# Nanobody substitutions against a Streptomyces NTF2 family protein

The target is a nuclear transport factor 2 (NTF2) family protein from Streptomyces, possibly a single domain of it. The site consists mostly of strands, with adjoining loops, and mixes charged and hydrophobic side chains.

Target sequence: MPTADATAPTGLREAHRACLDAEIEGDTTTLEGLLAEDFTLTHVTGYVQPKAEWLAQMRQGRFVYHSIEEKDTAFDVDDDGTARLTARTLADATVYGTRADWRLGLATVYACHDDAWVATDRRRHLVIRAAGLVGA

Starting nanobody (VHH) sequence: EVQLVESGGGVVQPGGSLRLSCAASGFTVSDYDMSWVRQAPGKGPEWVSSIFSRGNPPLYADSVKGRFTISRDNSKNTLYLQMNSLRPEDTALYYCAKEDREEYEFLYSSQGTLVTVSS

A model of the two together, with the target as the first chain:
């Protein structure tokens, strides 16, 4: 189970905030430096989008992030020095011309290079939980 | 009280078709994002498809895209999953799930409807 508050590696929260801020501002120049060269974004459908394609589509206005809210942001440090950040997100975003509220879980792997954290992989997924809903 | 009741499962040969239904009560299906989720024996839950209350198009897992179609009938307050070209790997217990707006997640019941694809 990830521990959110007591074990966050130094600088990771700031790197993650910078990614979100750059996404919201459409600042692909800043975002380029926050993502590893081989970064990919895996969409909920299973499509693995290369970094260059994602950033180009943001510059073209095909991805516009108006706001991103997070719940239960948590960090899990792996034994190889990488950190996995997870959160449930609500993104008000325009995707291919359609604006909607996107409710997706986020998992991002960060690696530390020269005291700077960069995202190496991000996945968007539905958070699915069995609950008290009754299926009679 | 919110209720979801799945039906339409059964045993079918590979290449066959089934239509799953999810009858909802206690809320209006068209007001919420809704999903189909499946769980194969010995595996965790797998997202299959979602239909959204706001204008964005339905989404599908790559493993089912082109074969499955999610839809809803607002007059019957019912969600559907049309499954064509079924494969043995589609064998699973299928659940419908309703968004939980406050928790940014989807919630499903423990019942489901069983789909078995075997030759």
């Amino acid at each position: 189970m990830p521990t959110a508050d007591a074990t966050a590696p130094t600088g990771l929260r700031e790197a993650h905030r910078a990614c979100l801020d750059a996404e919201i501002e459409g600042d692909t120049t800043t975002l380029e430096g926050l993502l590893a060269e081989d970064f990919t974004l895996t969409h909920v459908t299973g499509y693995v989008q290369p970094k260059a394609e994602w950033l180009a589509q943001m510059r073209q206005g095909r991805f516009v992030y108006h706001s991103i809210e997070e719940k239960d942001t948590a960090f899990d440090v792996d034994d190889d020095g990488t950190a996995r950040l997870t959160a449930r997100t609500l993104a008000d975003a325009t995707v291919y011309g359609t604006r909607a509220d996107w409710r997706l879980g986020l998992a991002t792997v960060y690696a530390c290079h020269d005291d700077a954290w960069v995202a190496t992989d991000r996945r968007r997924h539905l958070v699915i939980r069995a609950a008290g809903l009754v299926g009679a | 009280e919110v209720q979801l009741v799945e039906s339409g499962g059964g045993v079918v040969q590979p290449g066959g078709s089934l239509r799953l239904s999810c009858a909802a009560s206690g809320f209006t299906v068209s007001d919420y994002d809704m999903s189909w989720v499946r769980q194969a024996p010995g595996k965790g839950p797998e997202w299959v498809s979602s239909i959204f209350s706001r204008g964005n198009p339905p989404l599908y897992a790559d493993s089912v895209k082109g074969r499955f179609t999610i839809s809803r009938d607002n007059s019957k307050n019912t969600l559907y999953l049309q499954m064509n070209s079924l494969r043995p790997e589609d064998t699973a217990l299928y659940y419908c799930a309703k968004e939980d707006r406050e928790e940014y997640e989807f919630l499903y019941s423990s019942q489901g409807t069983l789909v078995t694809v075997s030759s």

All structures and binding outcomes here are computed predictions, not measurements. Numbering is sequential along each chain and follows no antibody scheme.

Initially, the binder's long third loop runs from target Lys71 and Arg88 to the segment spanning Leu126 to Ala131, while its framework meets target Val44 and Thr45. Each variant is made from and compared with the running best, beginning with this design. Only improvements carry forward.

## 1. Glutamate 99 to aspartate

Changing binder glutamate 99 to aspartate weakens the modelled interaction. Both acids form a salt bridge with target Arg103, and the shorter aspartate also packs against it, so the contacts do not explain the loss.

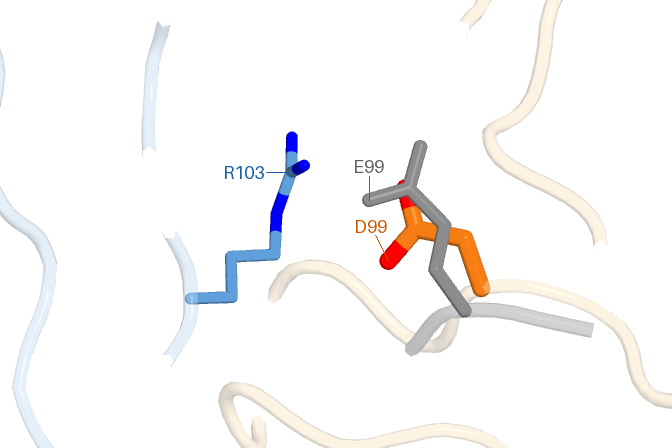
Glutamate 99 (old side chain, gray) to aspartate (new, orange), with target Arg103 (blue). Dashes in these pictures mark polar contacts in a single prediction; the text goes by what most predictions agree on, which may be fewer bonds.

## 2. Tyrosine 104 to tryptophan

The variant changing tyrosine 104 to tryptophan is superior by the score and becomes the running best. Tyrosine hydrogen-bonds to target Glu69 and lies against Lys71, Arg88, Thr89 and Leu90. Tryptophan gives up the bond but extends the packing to Glu69, Glu70 and Arg103. Its broader ring probably covers this surface better.

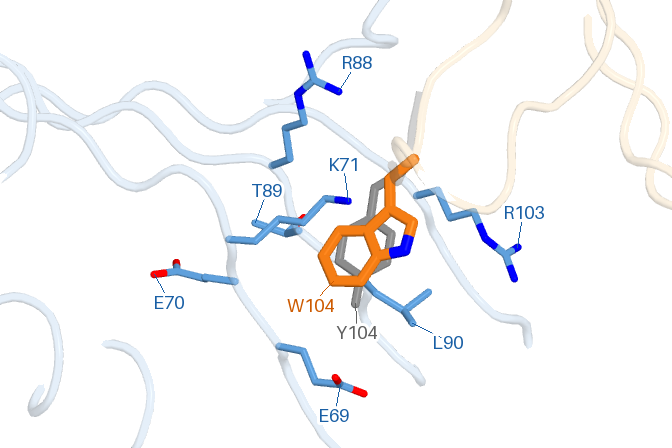
Tyrosine 104 to tryptophan, with target Glu69 to Lys71, Arg88 to Leu90 and Arg103.

## 3. Glutamate 99 to tryptophan

Taking glutamate 99 to tryptophan is inferior by the score. Glutamate only grazes target Arg103 in the running best, whereas tryptophan packs against it. Some contacts appear elsewhere, but binder Trp104 loses target Arg103 and binder Tyr108 loses target Ile128, suggesting that the bulk unsettles the loop.

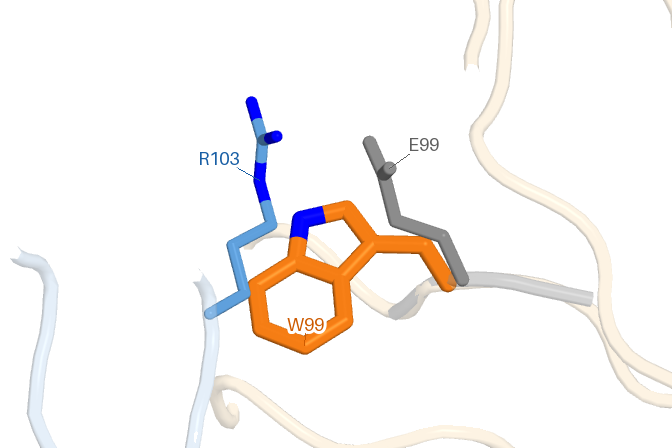
Glutamate 99 to tryptophan, beside target Arg103.

## 4. Arginine 54 to lysine

Switching arginine 54 to lysine leaves the modelled interaction about the same. The salt bridge to target Asp101 disappears and lysine finds no lasting partner, so that bridge seems to contribute little here.

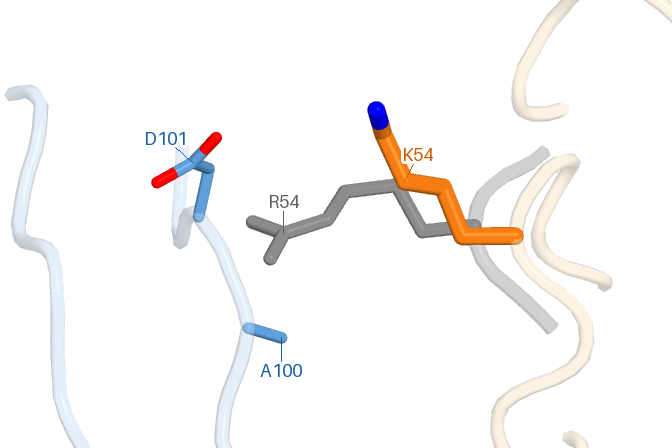
Arginine 54 to lysine, with target Ala100 and Asp101.

## 5. Asparagine 56 to leucine, phenylalanine 106 to aspartate

With asparagine 56 changed to leucine and phenylalanine 106 to aspartate, the modelled interaction gets far weaker. Position 56 still rests on target Thr98. Position 106 loses its packing on target Leu126 and its backbone hydrogen bonds with Val127 and Arg129. A charge at this hydrophobic spot is a plausible cause, though neither substitution is tested alone.

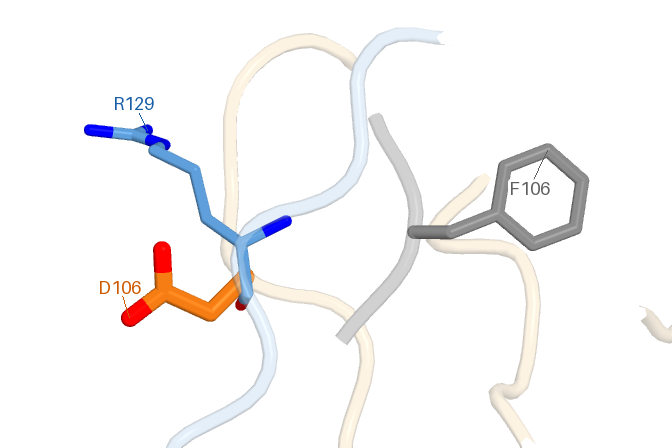
Phenylalanine 106 to aspartate near target Arg129, with the old binder laid onto the new pose.

## 6. Phenylalanine 106 to proline

The substitution of phenylalanine 106 to proline is far inferior by the score. The binder can no longer be placed reliably, so its new contacts are unknown. Proline lacks an amide hydrogen and constrains the backbone, which probably disrupts pairing with target Val127 and Arg129.

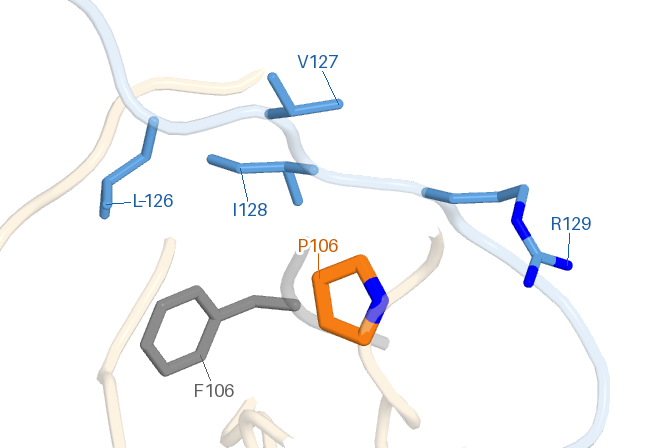
Phenylalanine 106 to proline, laid onto the earlier design's pose beside target Leu126 to Arg129.

## 7. Tryptophan 104 to glycine

Reducing tryptophan 104 to glycine makes the modelled interaction weaker. The ring's broad packing gives way to glancing contact with target Arg88, Arg103 and Val127. Lost surface coverage and a more flexible loop could both contribute.

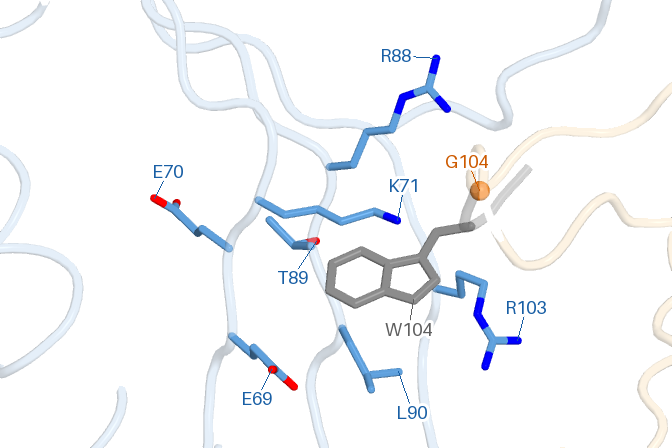
Tryptophan 104 to glycine, with target Glu69 to Lys71, Arg88 to Leu90 and Arg103.

## 8. Asparagine 56 to aspartate

Changing asparagine 56 to aspartate is roughly neutral by the score. Aspartate keeps target Thr98, packs against Arg99 and hydrogen-bonds to its backbone, while binder Phe52 gains packing nearby. These extra contacts bring no evident benefit, and asparagine stays.

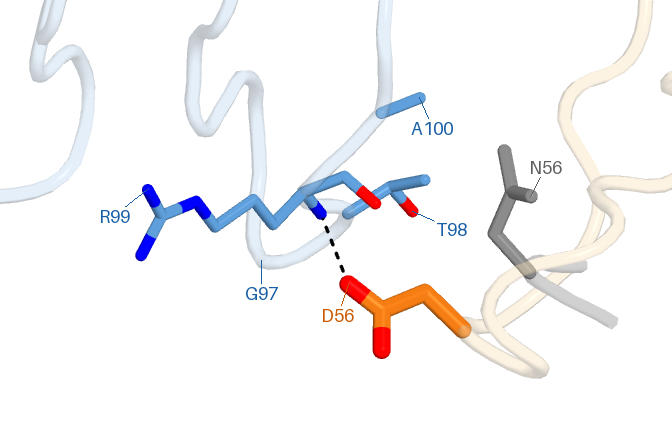
Asparagine 56 to aspartate, with target Gly97 to Ala100.

## 9. Proline 57 to valine

On changing proline 57 to valine, the modelled interaction gets stronger, giving a new running best. Valine settles against target Thr98, which proline only brushes. Binder Phe52 gains target Ala100, and binder Arg54 bridges to target Asp92, although it also nears the like-charged Arg99. Removing proline's constraint may let this loop seat better.

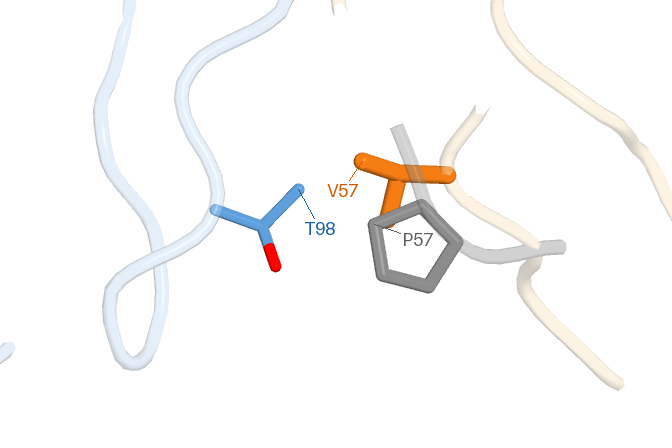
Proline 57 to valine, beside target Thr98.

## 10. Glutamate 103 to glutamine

The variant taking glutamate 103 to glutamine is about level with the running best. The backbone hydrogen bond to target Arg88 survives. Neutralizing the side chain removes both a salt bridge with Arg88 and a repulsion from target Asp72, effects that may cancel.

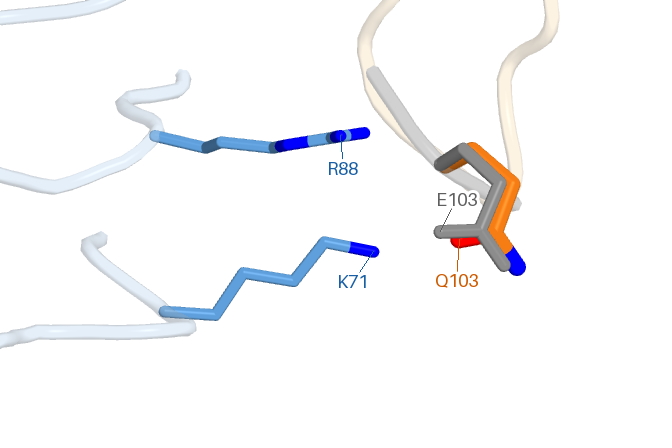
Glutamate 103 to glutamine, with target Lys71 and Arg88.

## 11. Tryptophan 104 to glutamate, tyrosine 108 to valine

Together, tryptophan 104 to glutamate and tyrosine 108 to valine are inferior by the score. Glutamate bridges to target Arg103 but packs only against Leu90. Valine retains target Ile128 and Ala130, yet the backbone bonds with Arg129 and Ala131 are gone. Losses at either position could be responsible.

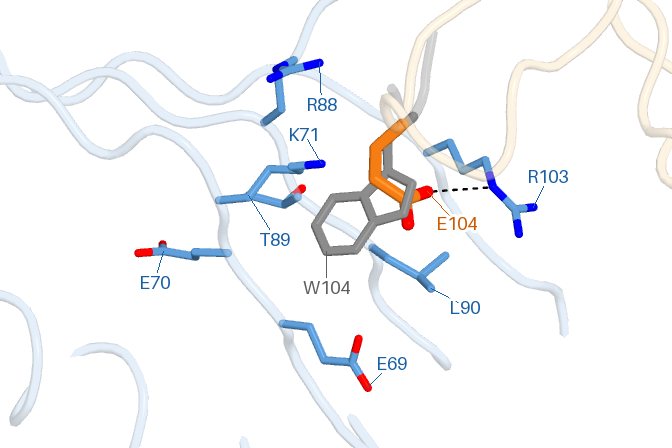
Tryptophan 104 to glutamate, with target Glu69 to Lys71, Arg88 to Leu90 and Arg103.

## 12. Phenylalanine 52 to tyrosine, tryptophan 104 to histidine

Combining phenylalanine 52 to tyrosine with tryptophan 104 to histidine weakens the modelled interaction. Position 52 keeps target Ala100 and Trp102, though binder Leu59 loses the latter. Histidine no longer reaches target Glu69, Glu70 or Arg103. That fits a preference for a large ring at 104, without ruling out a cost at 52.

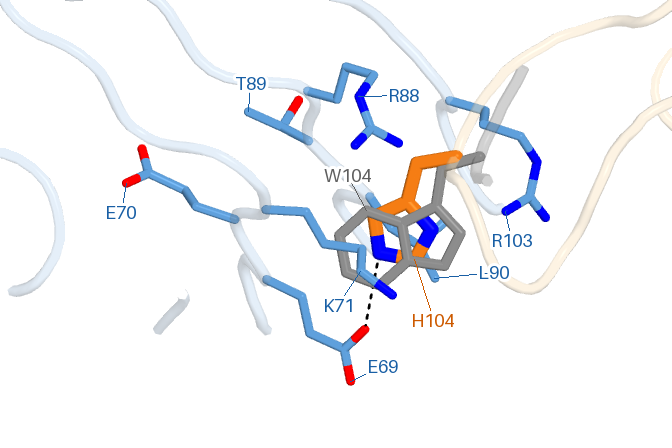
Tryptophan 104 to histidine, with target Glu69 to Lys71, Arg88 to Leu90 and Arg103.

## 13. Phenylalanine 106 to methionine, leucine 107 to valine

Together, phenylalanine 106 to methionine and leucine 107 to valine are superior by the score, and both join the running best. Methionine preserves the packing on target Leu126 and the backbone pairing. Valine keeps target Arg129 and adds Ala131. Elsewhere, binder Asp100 bridges to target Arg129, and binder Asp62 bonds to the backbone of target Tyr47. The segment may fit more comfortably, but the credit cannot be divided.

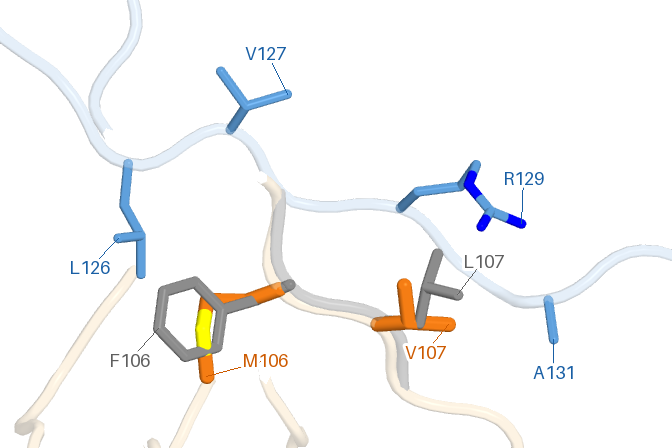
Phenylalanine 106 to methionine and leucine 107 to valine, with target Leu126, Val127, Arg129 and Ala131.

## 14. Arginine 101 to lysine

After changing arginine 101 to lysine, the modelled interaction is essentially unchanged. Arginine sits close to the similarly positive target Arg103, while lysine scarcely meets it. Any relief of repulsion appears too small to matter.

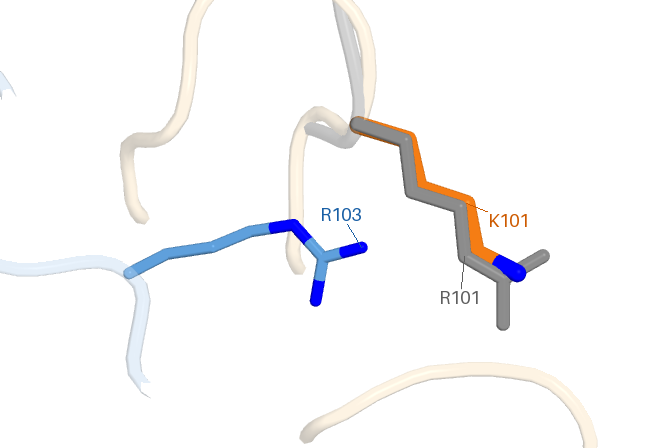
Arginine 101 to lysine, beside target Arg103.

## 15. Proline 58 to leucine, arginine 101 to lysine

Pairing proline 58 to leucine with arginine 101 to lysine gives a comparable variant by the score. Neither residue at 58 engages the target consistently, and lysine again skims target Arg103. Binder Asp33 loses its bridge to that arginine, and binder Val57 and Leu59 shed some packing, without evident net cost.

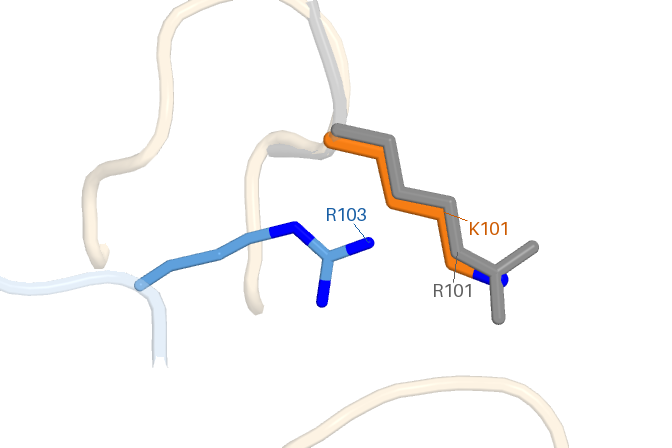
Arginine 101 to lysine, with target Arg103.

## 16. Aspartate 33 to proline, valine 107 to isoleucine

With aspartate 33 changed to proline and valine 107 to isoleucine, the modelled interaction gets weaker. Proline forfeits the salt bridge to target Arg103, and isoleucine keeps target Ala131 but loses Arg129. Binder Phe52, Leu59 and Asp100 also lose contacts, suggesting a wider shift that either substitution could cause.

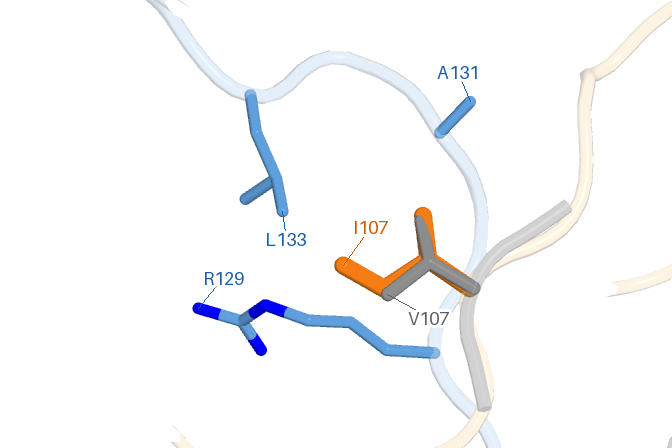
Valine 107 to isoleucine, with target Arg129, Ala131 and Leu133.

## 17. Methionine 106 to tryptophan

Changing methionine 106 to tryptophan proves inferior by the score. Tryptophan keeps target Leu126 and the backbone pairing, even adding a hydrogen bond to the backbone of target Arg103. However, binder Val107 loses target Arg129 and binder Asp62 loses target Tyr47, so accommodating the larger ring may cost more than it gains.

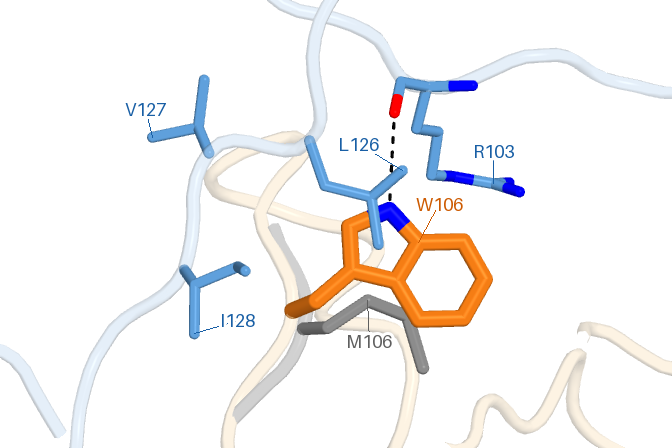
Methionine 106 to tryptophan, with target Arg103 and Leu126 to Ile128.

## 18. Serine 50 to arginine

Taking serine 50 to arginine makes little difference to the modelled interaction. Serine hardly reaches target Leu126, whereas arginine hydrogen-bonds to the backbone of target Asp101. Binder Asp33 meanwhile loses its bridge to target Arg103, perhaps an even trade.

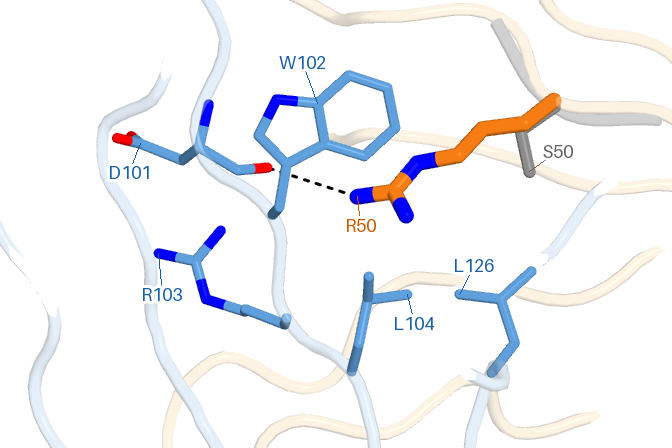
Serine 50 to arginine, with target Asp101 to Leu104 and Leu126.

## The final design

The overall best is variant 13, which carries tyrosine 104 to tryptophan, proline 57 to valine, phenylalanine 106 to methionine and leucine 107 to valine. It is far superior to the start by the score, and its interface is predicted with confidence.

Final sequence: EVQLVESGGGVVQPGGSLRLSCAASGFTVSDYDMSWVRQAPGKGPEWVSSIFSRGNVPLYADSVKGRFTISRDNSKNTLYLQMNSLRPEDTALYYCAKEDREEWEMVYSSQGTLVTVSS

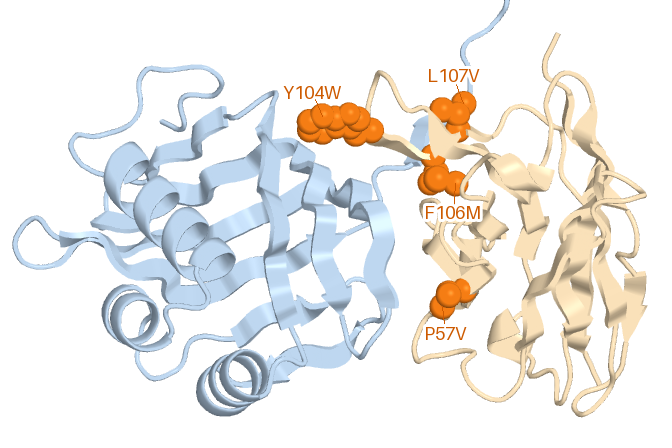
The final complex, with the target pale blue, the binder pale orange and side chains that differ from the start as orange spheres.

## What this target wants

Above all, the predictions favor backbone pairing of binder positions 106 and 108 with target Val127, Arg129 and Ala131. Position 106 suits methionine or phenylalanine against target Leu126, with methionine plus Val107 the best combination tried. Tryptophan and especially proline are disfavored at 106, and aspartate is suspect. Keeping Tyr108 is the cautious choice.

They also favor a broad aromatic at binder 104, where tryptophan spans the target strands around Lys71 and Leu90, and valine at 57 against target Thr98. At binder 99, glutamate is preferred to both the shorter aspartate and the bulkier tryptophan.

The polar substitutions tried at binder 50, 54, 56, 101 and 103 change little. An added hydrogen bond or salt bridge alone is a poor guide to predicted binding here, and is best not gained at the expense of backbone pairing or broad packing.